# Editing a minibinder against ribosomal protein uL6

The target is large ribosomal subunit protein uL6 from Clostridium botulinum.

Target sequence: MSRVGRLPIAVPAGITVTVTPDNVVTVKGPKGELVKTMHKDINIAVENNEVIVTRPSDQKAHRALHGLTRALINNMVIGVNEGYQKTLELVGVGYRAQLQGKKLVMNLGYSHPVEIEPIEGITFETPAATKVIVKGIDKEKVGAAAADIRKWRLPEPYKGKGIKFENEVIRRKEGKTGKK

Starting binder: DDEEEDRGLIPVIIEAAEELRVAAQNLIDNVNDPEAGGGDPEAWTRQYHIYKFQVIEKAPIVRFLLRALAAD

Predicted structure:
């Protein structure tokens, strides 16, 4: 059983959590609303400004589903309350990012700029020409949108050129320059 | 008995993996068919994002459950 799965989920002021008999969980907050369906085997109750997640047994399958369900709901609460963001850094001469309206436009050494429209629930910011922030209330959407941006120029191992996550450690290979 | 408990968890993983496979197949079918959405480019694009998001939602669930299988 996951250690996180036993803890009640505190529901901050301004956050509303509702659960249907079919385990459809709706979480509303100042930043928006998320709706997700949880596994049918896990019981979910909202009491005293807390979400209580319980399992029907201590079998490994139920312990795993219990931890998963608790983690998913907790992420929804954080998302609608505080939001999620992921920061990317562009490393390389001439690599630049900017916004055109809501659209992210990057110069990454291709024959044309890379243009990325935000999907529903995602916002891009470019606080510097070499920095992109991906924001949203859905943790998985934010992570996926950030990964999609990074994929355009994965960090290469010799000079570290590419798009990396802010805290990513790039494993570097010794170059071939000393060979000659 | 980790092998016996793993037998209970493996069917849950298979169920989650099948849901992911179906979501991925829907995405692939949409990508490969310009007539998806009834020939309307905006409907095609809406469907694409729906299917892509379903994959995004379901992949981490499979990963979580696989990690639970690997834990002792």
């Amino acid at each position: 059983m996951s250690r996180v799965g036993r803890l009640p989920i505190a529901v901050p002021a301004g956050i509303t959590v509702t659960v249907t008999p079919d385990n459809v969980v709706t979480v509303k907050g100042p930043k928006g609303e998320l709706v997700k369906t949880m596994h049918k085997d896990i019981n979910i109750a909202v009491e005293n400004n807390e979400v209580i997640v319980t399992r029907p047994s201590d079998q490994k399958a139920h312990r795993a589903l219990h931890g998963l369900t608790r983690a998913l709901i907790n992420n929804m609460v954080i998302g609608v309350n505080e939001g999620y963001q992921k920061t990317l850094e562009l490393v390389g001469v001439g690599y630049r990012a900017q916004l055109q309206g809501k659209k992210l436009v990057m110069n990454l050494g291709y024959s044309h700029p890379v243009e990325i429209e935000p999907i529903e629930g995602i916002t891009f910011e470019t606080p510097a020409a070499t920095k992109v922030i991906v924001k949203g209330i859905d943790k998985e959407k934010v992570g996926a949108a950030a990964a999609d941006i990074r994929k355009w120029r994965l960090p290469e191992p010799y000079k570290g050129k590419g798009i990396k996550f802010e805290n990513e450690v790039i494993r570097r290979k010794e170059g071939k320059t000393g060979k000659k | 008995d980790d092998e016996e408990e793993d037998r209970g968890l493996i069917p849950v993983i298979i169920e989650a993996a099948e849901e992911l496979r179906v979501a991925a197949q829907n995405l692939i079918d949409n990508v490969n068919d310009p007539e998806a959405g009834g020939g309307d480019p905006e409907a095609w694009t809406r469907q694409y994002h729906i299917y892509k998001f379903q994959v995004i939602e379901k992949a981490p669930i499979v990963r979580f459950l696989l990690r639970a299988l690997a834990a002792d």

All structures and outcomes here are computed predictions, untested by experiment.

## A to W at position 71

Binder A71, in a loop, only grazes target K60. Is W here predicted to compromise recognition of the target?

Result: No, predicted recognition improves, and the edit is kept. W71 makes a backbone hydrogen bond to target K60 and rests against R63 and A64. Its broad ring probably covers surface that alanine cannot reach.

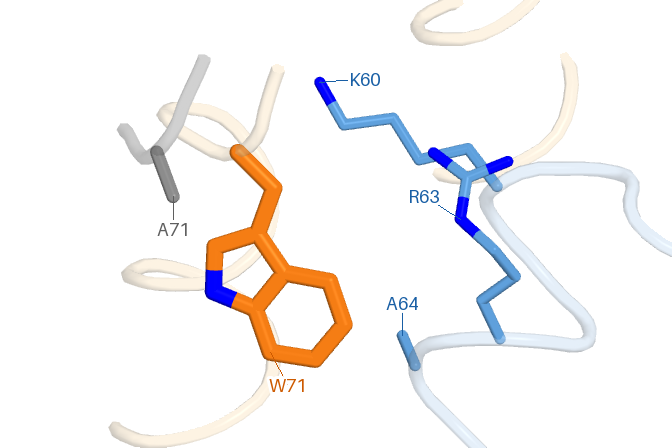
A to W at position 71 near target K60, R63 and A64, with the old side chain gray, the new one orange and target residues blue. These views use one predicted model apiece and draw its polar contacts as dashes; the discussion ignores those that don't recur across predictions.

## E to Q at position 57

Binder E57, in helix 2, forms a salt bridge with target K36 but lies near the like-charged D138. Would Q make modelled binding worse or better?

Result: Neither, so E57 stays. Q57 trades the salt bridge for a hydrogen bond to target D138. Lost attraction and relieved repulsion may roughly cancel.

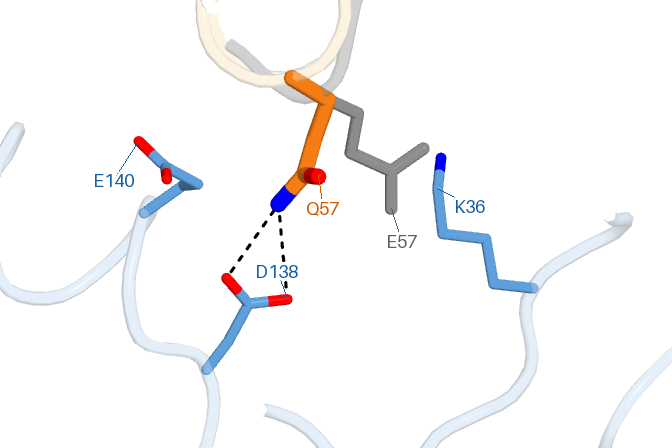
E to Q at position 57, with target K36, D138 and E140.

## L to Y at position 65

Binder L65, in helix 2, lightly brushes the target's A64, L65 and L68. Before ordering the Y variant, should you expect better or worse binding than the running best?

Result: Far worse predicted binding, so leucine stays. The variant has no reliable placement on the target. Those light contacts hardly explain this, though leucine's particular shape may matter.

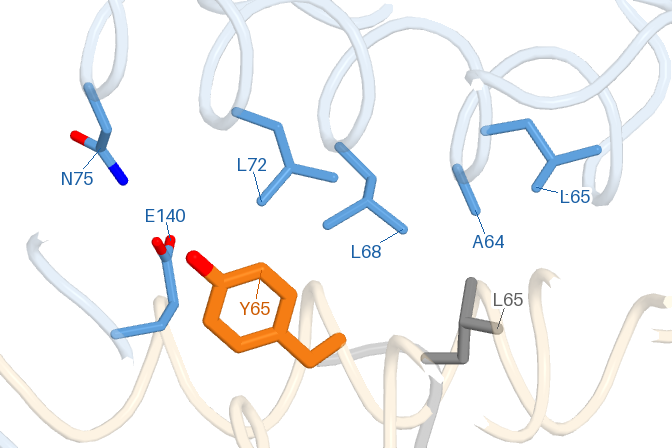
L to Y at position 65, with target A64, L65, L68, L72, N75 and E140.

## P to A at position 11, E to D at position 57, P to V at position 60

Binder P11, in helix 1, has no lasting target contact. In helix 2, E57 pairs with target K36 and P60 leans on target E140. Do these edits together strengthen or weaken the predicted complex?

Result: They strengthen it in the model, and all carry forward. A11 stays off the target, while D57 and V60 keep their predecessors' partners. Binder E5 exchanges its salt bridge to target R63 for contacts with Q59 and the K60 backbone. Binder L65 settles against target A64, and binder I56 loosens from target E140 and A144. Replacing prolines may steady the helices, but no single edit can be credited.

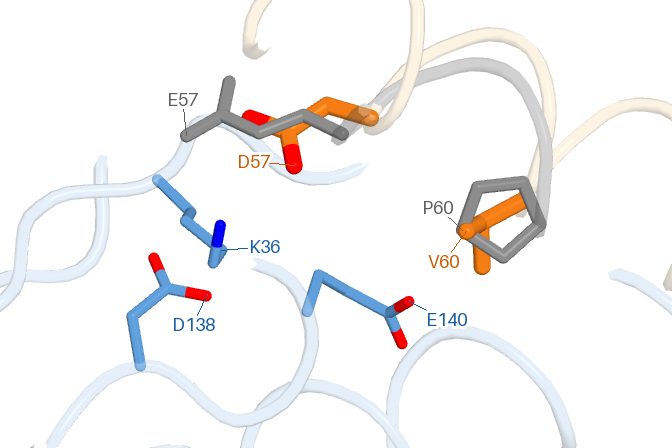
E to D at position 57 and P to V at position 60, with target K36, D138 and E140.

## E to Q at position 5, I to Q at position 56, L to M at position 69

Binder E5, in helix 1, touches target Q59 and K60. In helix 2, I56 skims target E140 and A144, and the L69 backbone hydrogen-bonds to target K60. Is predicted binding diminished in this variant?

Result: Yes, it is computed to diminish, and the edits are dropped. Q5 still bonds to the target K60 backbone but packs only against Q59. Binder Q56 just grazes target A144, M69 loses its bond, and F53 leaves target I119. The responsible edit cannot be singled out.

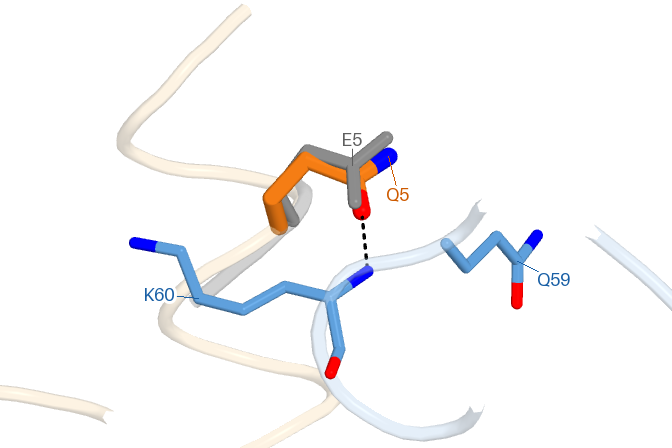
E to Q at position 5, with target Q59 and K60.

## L to R at position 9

Binder L9, in helix 1, nestles against target K60 and A61. Does the R variant represent an improvement in predicted binding?

Result: No, a large predicted regression, so L9 stays. No dependable binding arrangement emerges. Arginine probably disrupts nonpolar packing while bringing positive charge beside target K60.

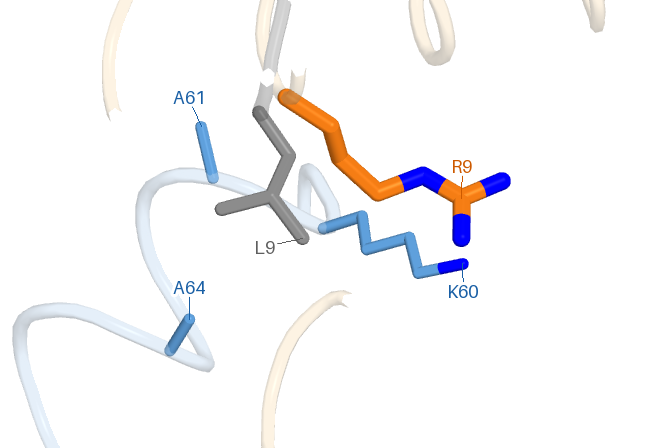
L to R at position 9, overlaid on the earlier design's pose, with target K60, A61 and A64.

## E to Q at position 5

Binder E5 lies against target Q59 and K60 and hydrogen-bonds to the latter's backbone. Does Q alone compromise modelled recognition?

Result: No, predicted recognition is about the same, and E5 stays. Q5 preserves these contacts, so the charge seems dispensable. The earlier combined loss therefore more likely involves position 56 or 69.

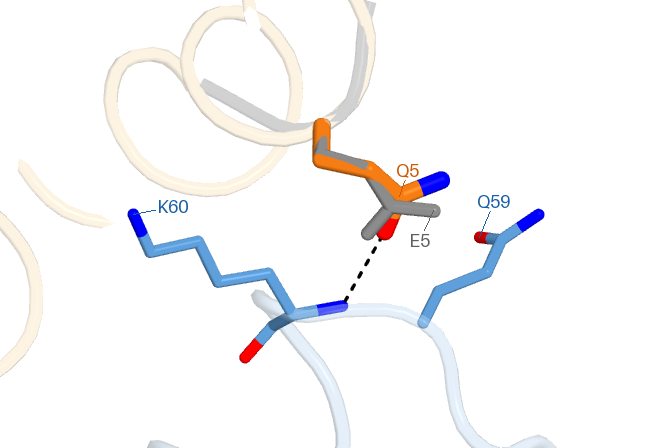
E to Q at position 5, with target Q59 and K60.

## L to E at position 69

Binder L69, late in helix 2, bonds to target K60 through its backbone. Hypothetically, would E make binding worse or better?

Result: Worse, as modelled, so L69 stays. E69 holds no steady contact, despite the nearby target lysine. Leucine may help position the backbone for its hydrogen bond.

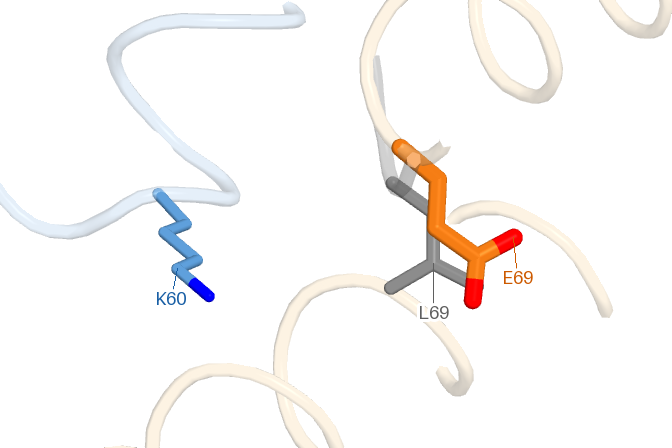
L to E at position 69, with target K60.

## F to D at position 53

Binder F53, in helix 2, covers target I119, K141 and A144. If you ordered the D variant, would you expect better or worse binding than the running best?

Result: Worse; predicted binding drops, and F53 stays. D53 forms a salt bridge with target K141 but abandons I119 and A144, and binder E15 loses its hydrogen bond to target H39. The charge pair apparently cannot replace the ring's packing.

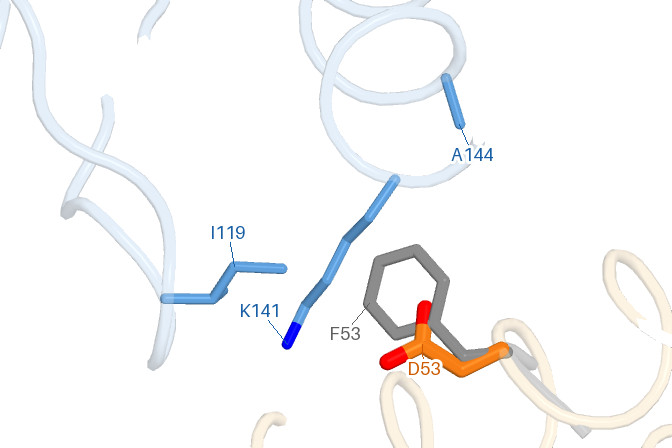
F to D at position 53, with target I119, K141 and A144.

## K to I at position 52

Binder K52, in helix 2, forms a salt bridge with target D148. Does I strengthen or weaken the modelled complex?

Result: It is predicted to weaken it, and the edit is dropped. I52 has no persistent target contact, presumably because a short, uncharged side chain cannot engage the aspartate.

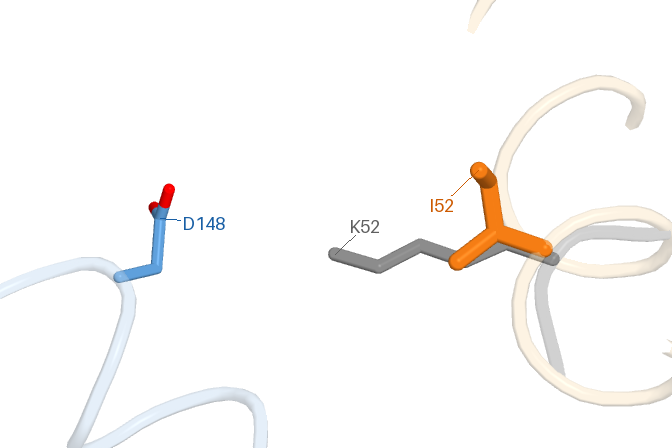
K to I at position 52, with target D148.

## L to I at position 65

Binder L65 now sits against target A64. Is computed binding diminished in the I variant?

Result: Yes, predicted binding falls sharply, and leucine stays. The binder cannot be placed with confidence. Isoleucine matches leucine in size, so its branching near the backbone may spoil the fit or the helix.

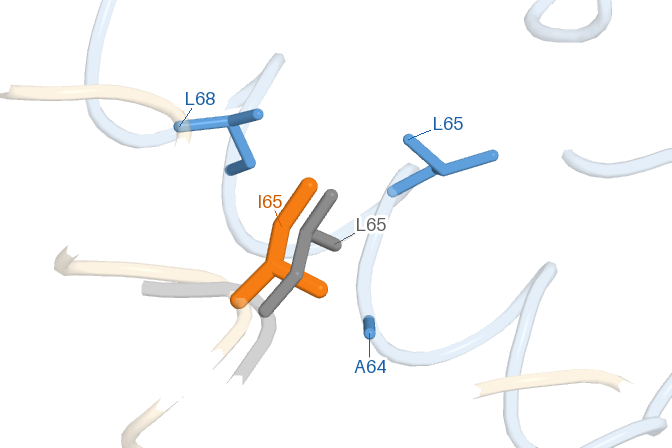
L to I at position 65, with target A64, L65 and L68.

## K to R at position 52

Binder K52 pairs its charge with target D148. Does the R variant represent an improvement in expected binding?

Result: Yes, a predicted improvement, and it becomes the running best. R52 keeps the salt bridge. Binder I56 and W71 gain packing against target E140 and A64 respectively, and the binder's D72 backbone hydrogen-bonds to target R63. Arginine's longer reach may let the binder seat more favorably.

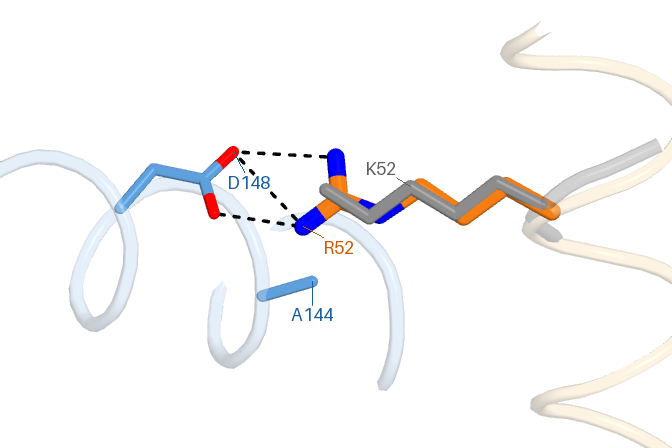
K to R at position 52, with target A144 and D148.

## E to V at position 5

Binder E5 touches target Q59 and K60, bonding to the latter's backbone. Is V expected to compromise recognition?

Result: Yes, predicted recognition is compromised, and E5 stays. V5 retains only the packing against target K60. The likely cost is losing a long polar side chain that can accept a hydrogen bond.

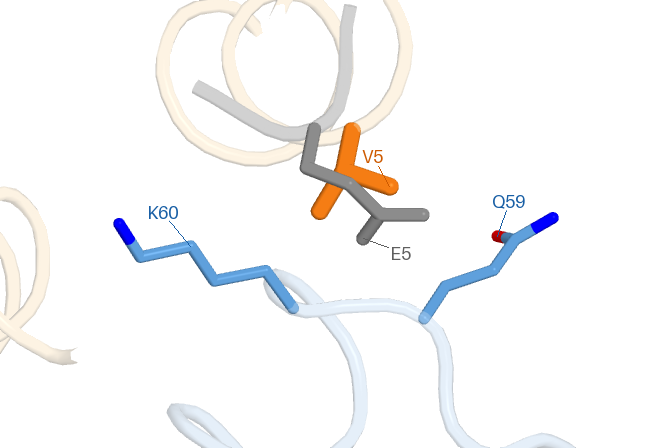
E to V at position 5, with target Q59 and K60.

## F to I at position 64

Binder F64, in helix 2, lies over target G67 and L68. Would I make computed binding worse or better?

Result: Worse in the prediction, so F64 stays. I64 reaches only target L68, and binder L69 loses its bond to target K60. A flat ring probably suits the space above glycine better.

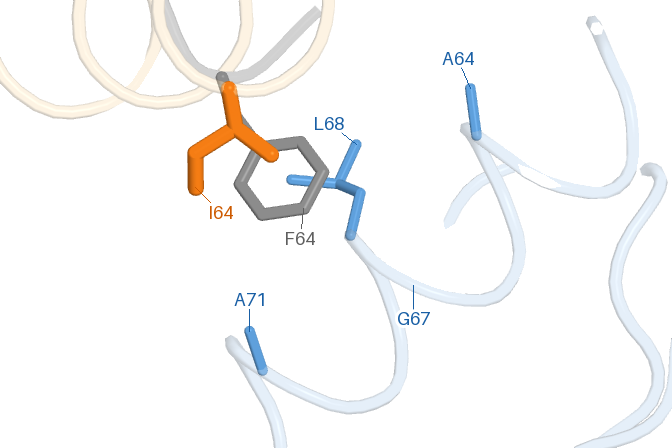
F to I at position 64, with target A64, G67, L68 and A71.

## F to E at position 53

Binder F53 spans target I119, K141 and A144. As a candidate to order, is the E variant predicted to bind better or worse than the running best?

Result: Worse; modelled binding drops, and F53 stays. E53 contacts only target K141, forming a salt bridge, and binder I56 slips off target E140. Even the longer acid seems a poor substitute for nonpolar coverage.

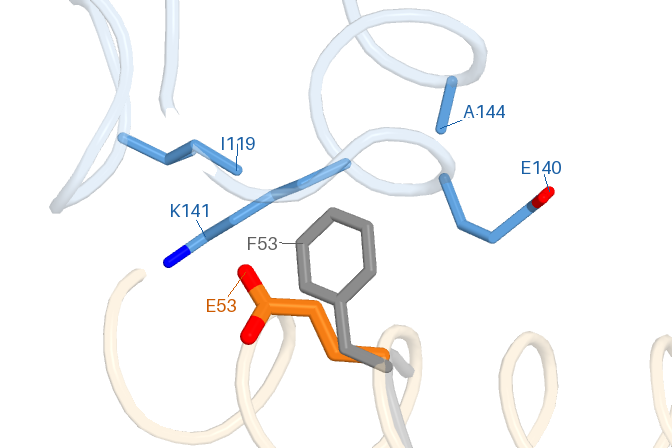
F to E at position 53, with target I119, E140, K141 and A144.

## F to D at position 53, revisited

Binder F53, now beside R52, still covers target I119, K141 and A144. Does D strengthen or weaken this predicted complex?

Result: It weakens it in the model, and F53 stays. D53 again packs and pairs only with target K141, suggesting that the neighboring arginine does not compensate for the missing ring.

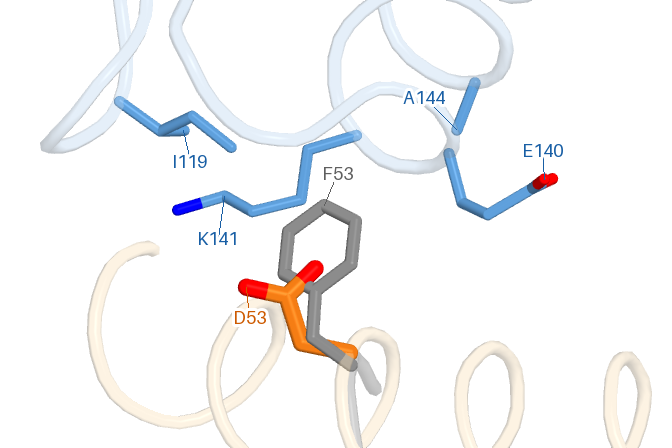
F to D at position 53, with target I119, E140, K141 and A144.

## V to L at position 12

Binder V12, in helix 1, rests on target L65. Is predicted binding diminished in the L variant?

Result: Yes, it is computed to diminish, and V12 stays. L12 touches target A61 as well as L65, so the contacts do not explain the loss. The larger side chain may crowd the interface.

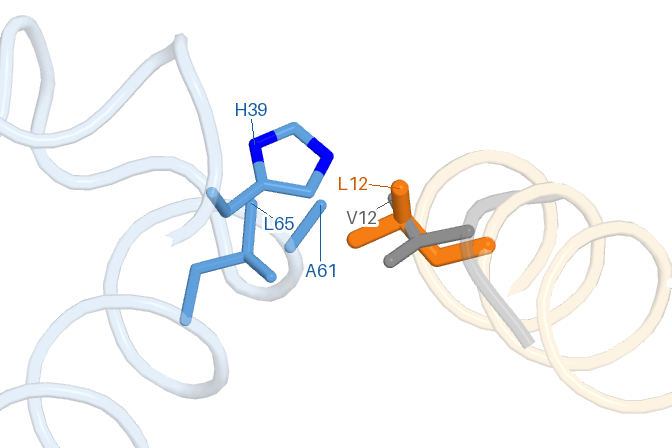
V to L at position 12, with target H39, A61 and L65.

## E to Q at position 5, revisited

With R52 in place, binder E5 still meets target Q59 and K60 and bonds to the K60 backbone. Does Q represent an improvement in modelled binding?

Result: No; predicted binding is neither better nor worse, and E5 stays. Q5 reproduces those contacts, again suggesting that length and hydrogen bonding matter more than charge.

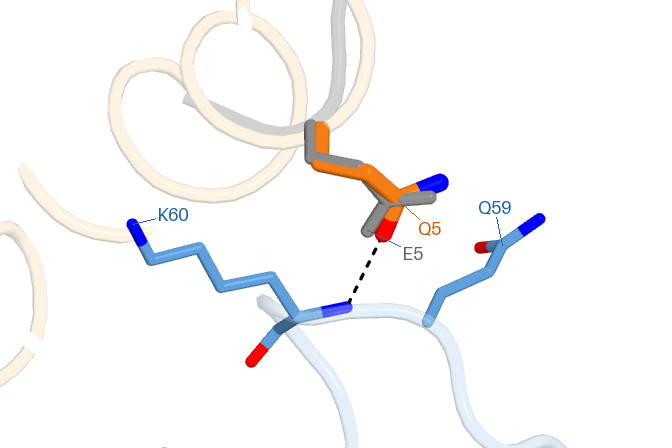
E to Q at position 5, with target Q59 and K60.

## What the predictions favor

The overall best design is: DDEEEDRGLIAVIIEAAEELRVAAQNLIDNVNDPEAGGGDPEAWTRQYHIYRFQVIDKAVIVRFLLRALAWD

It carries P to A at position 11, K to R at position 52, E to D at position 57, P to V at position 60 and A to W at position 71. Its predicted binding is far better than the start's, with a confidently modelled interface.

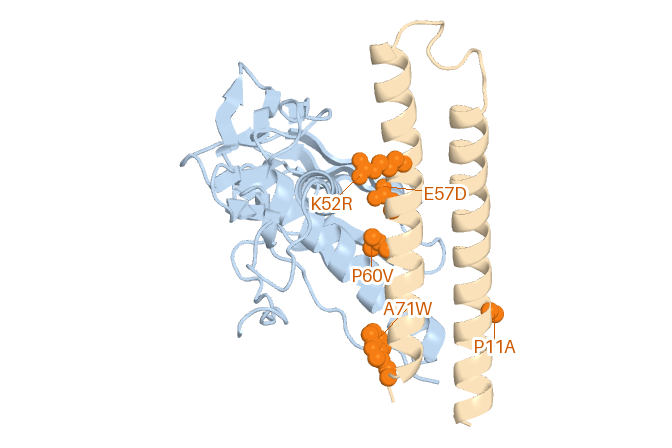
The final complex, with the target pale blue, the binder pale orange and side chains that differ from the start as orange spheres.

Along the target helix from K60 to L68, the predictions favor closely fitted nonpolar binder residues: leucine at 9 and 65, compact valine at 12, and aromatic rings at 64 and 71. Binder L69 appears to support a backbone hydrogen bond. Target I119, K141 and A144 favor the ring of binder F53 over an acid.

Among polar contacts, target D148 favors a positive residue at binder position 52, preferably arginine, while position 5 accepts E or Q but fares worse with V. Binder A11, D57 and V60 are supported only as a group.

The predictions argue against swapping packed nonpolar side chains for charges, enlarging binder V12 to leucine or replacing F64 with isoleucine, and most strongly against arginine at 9 and tyrosine or isoleucine at 65.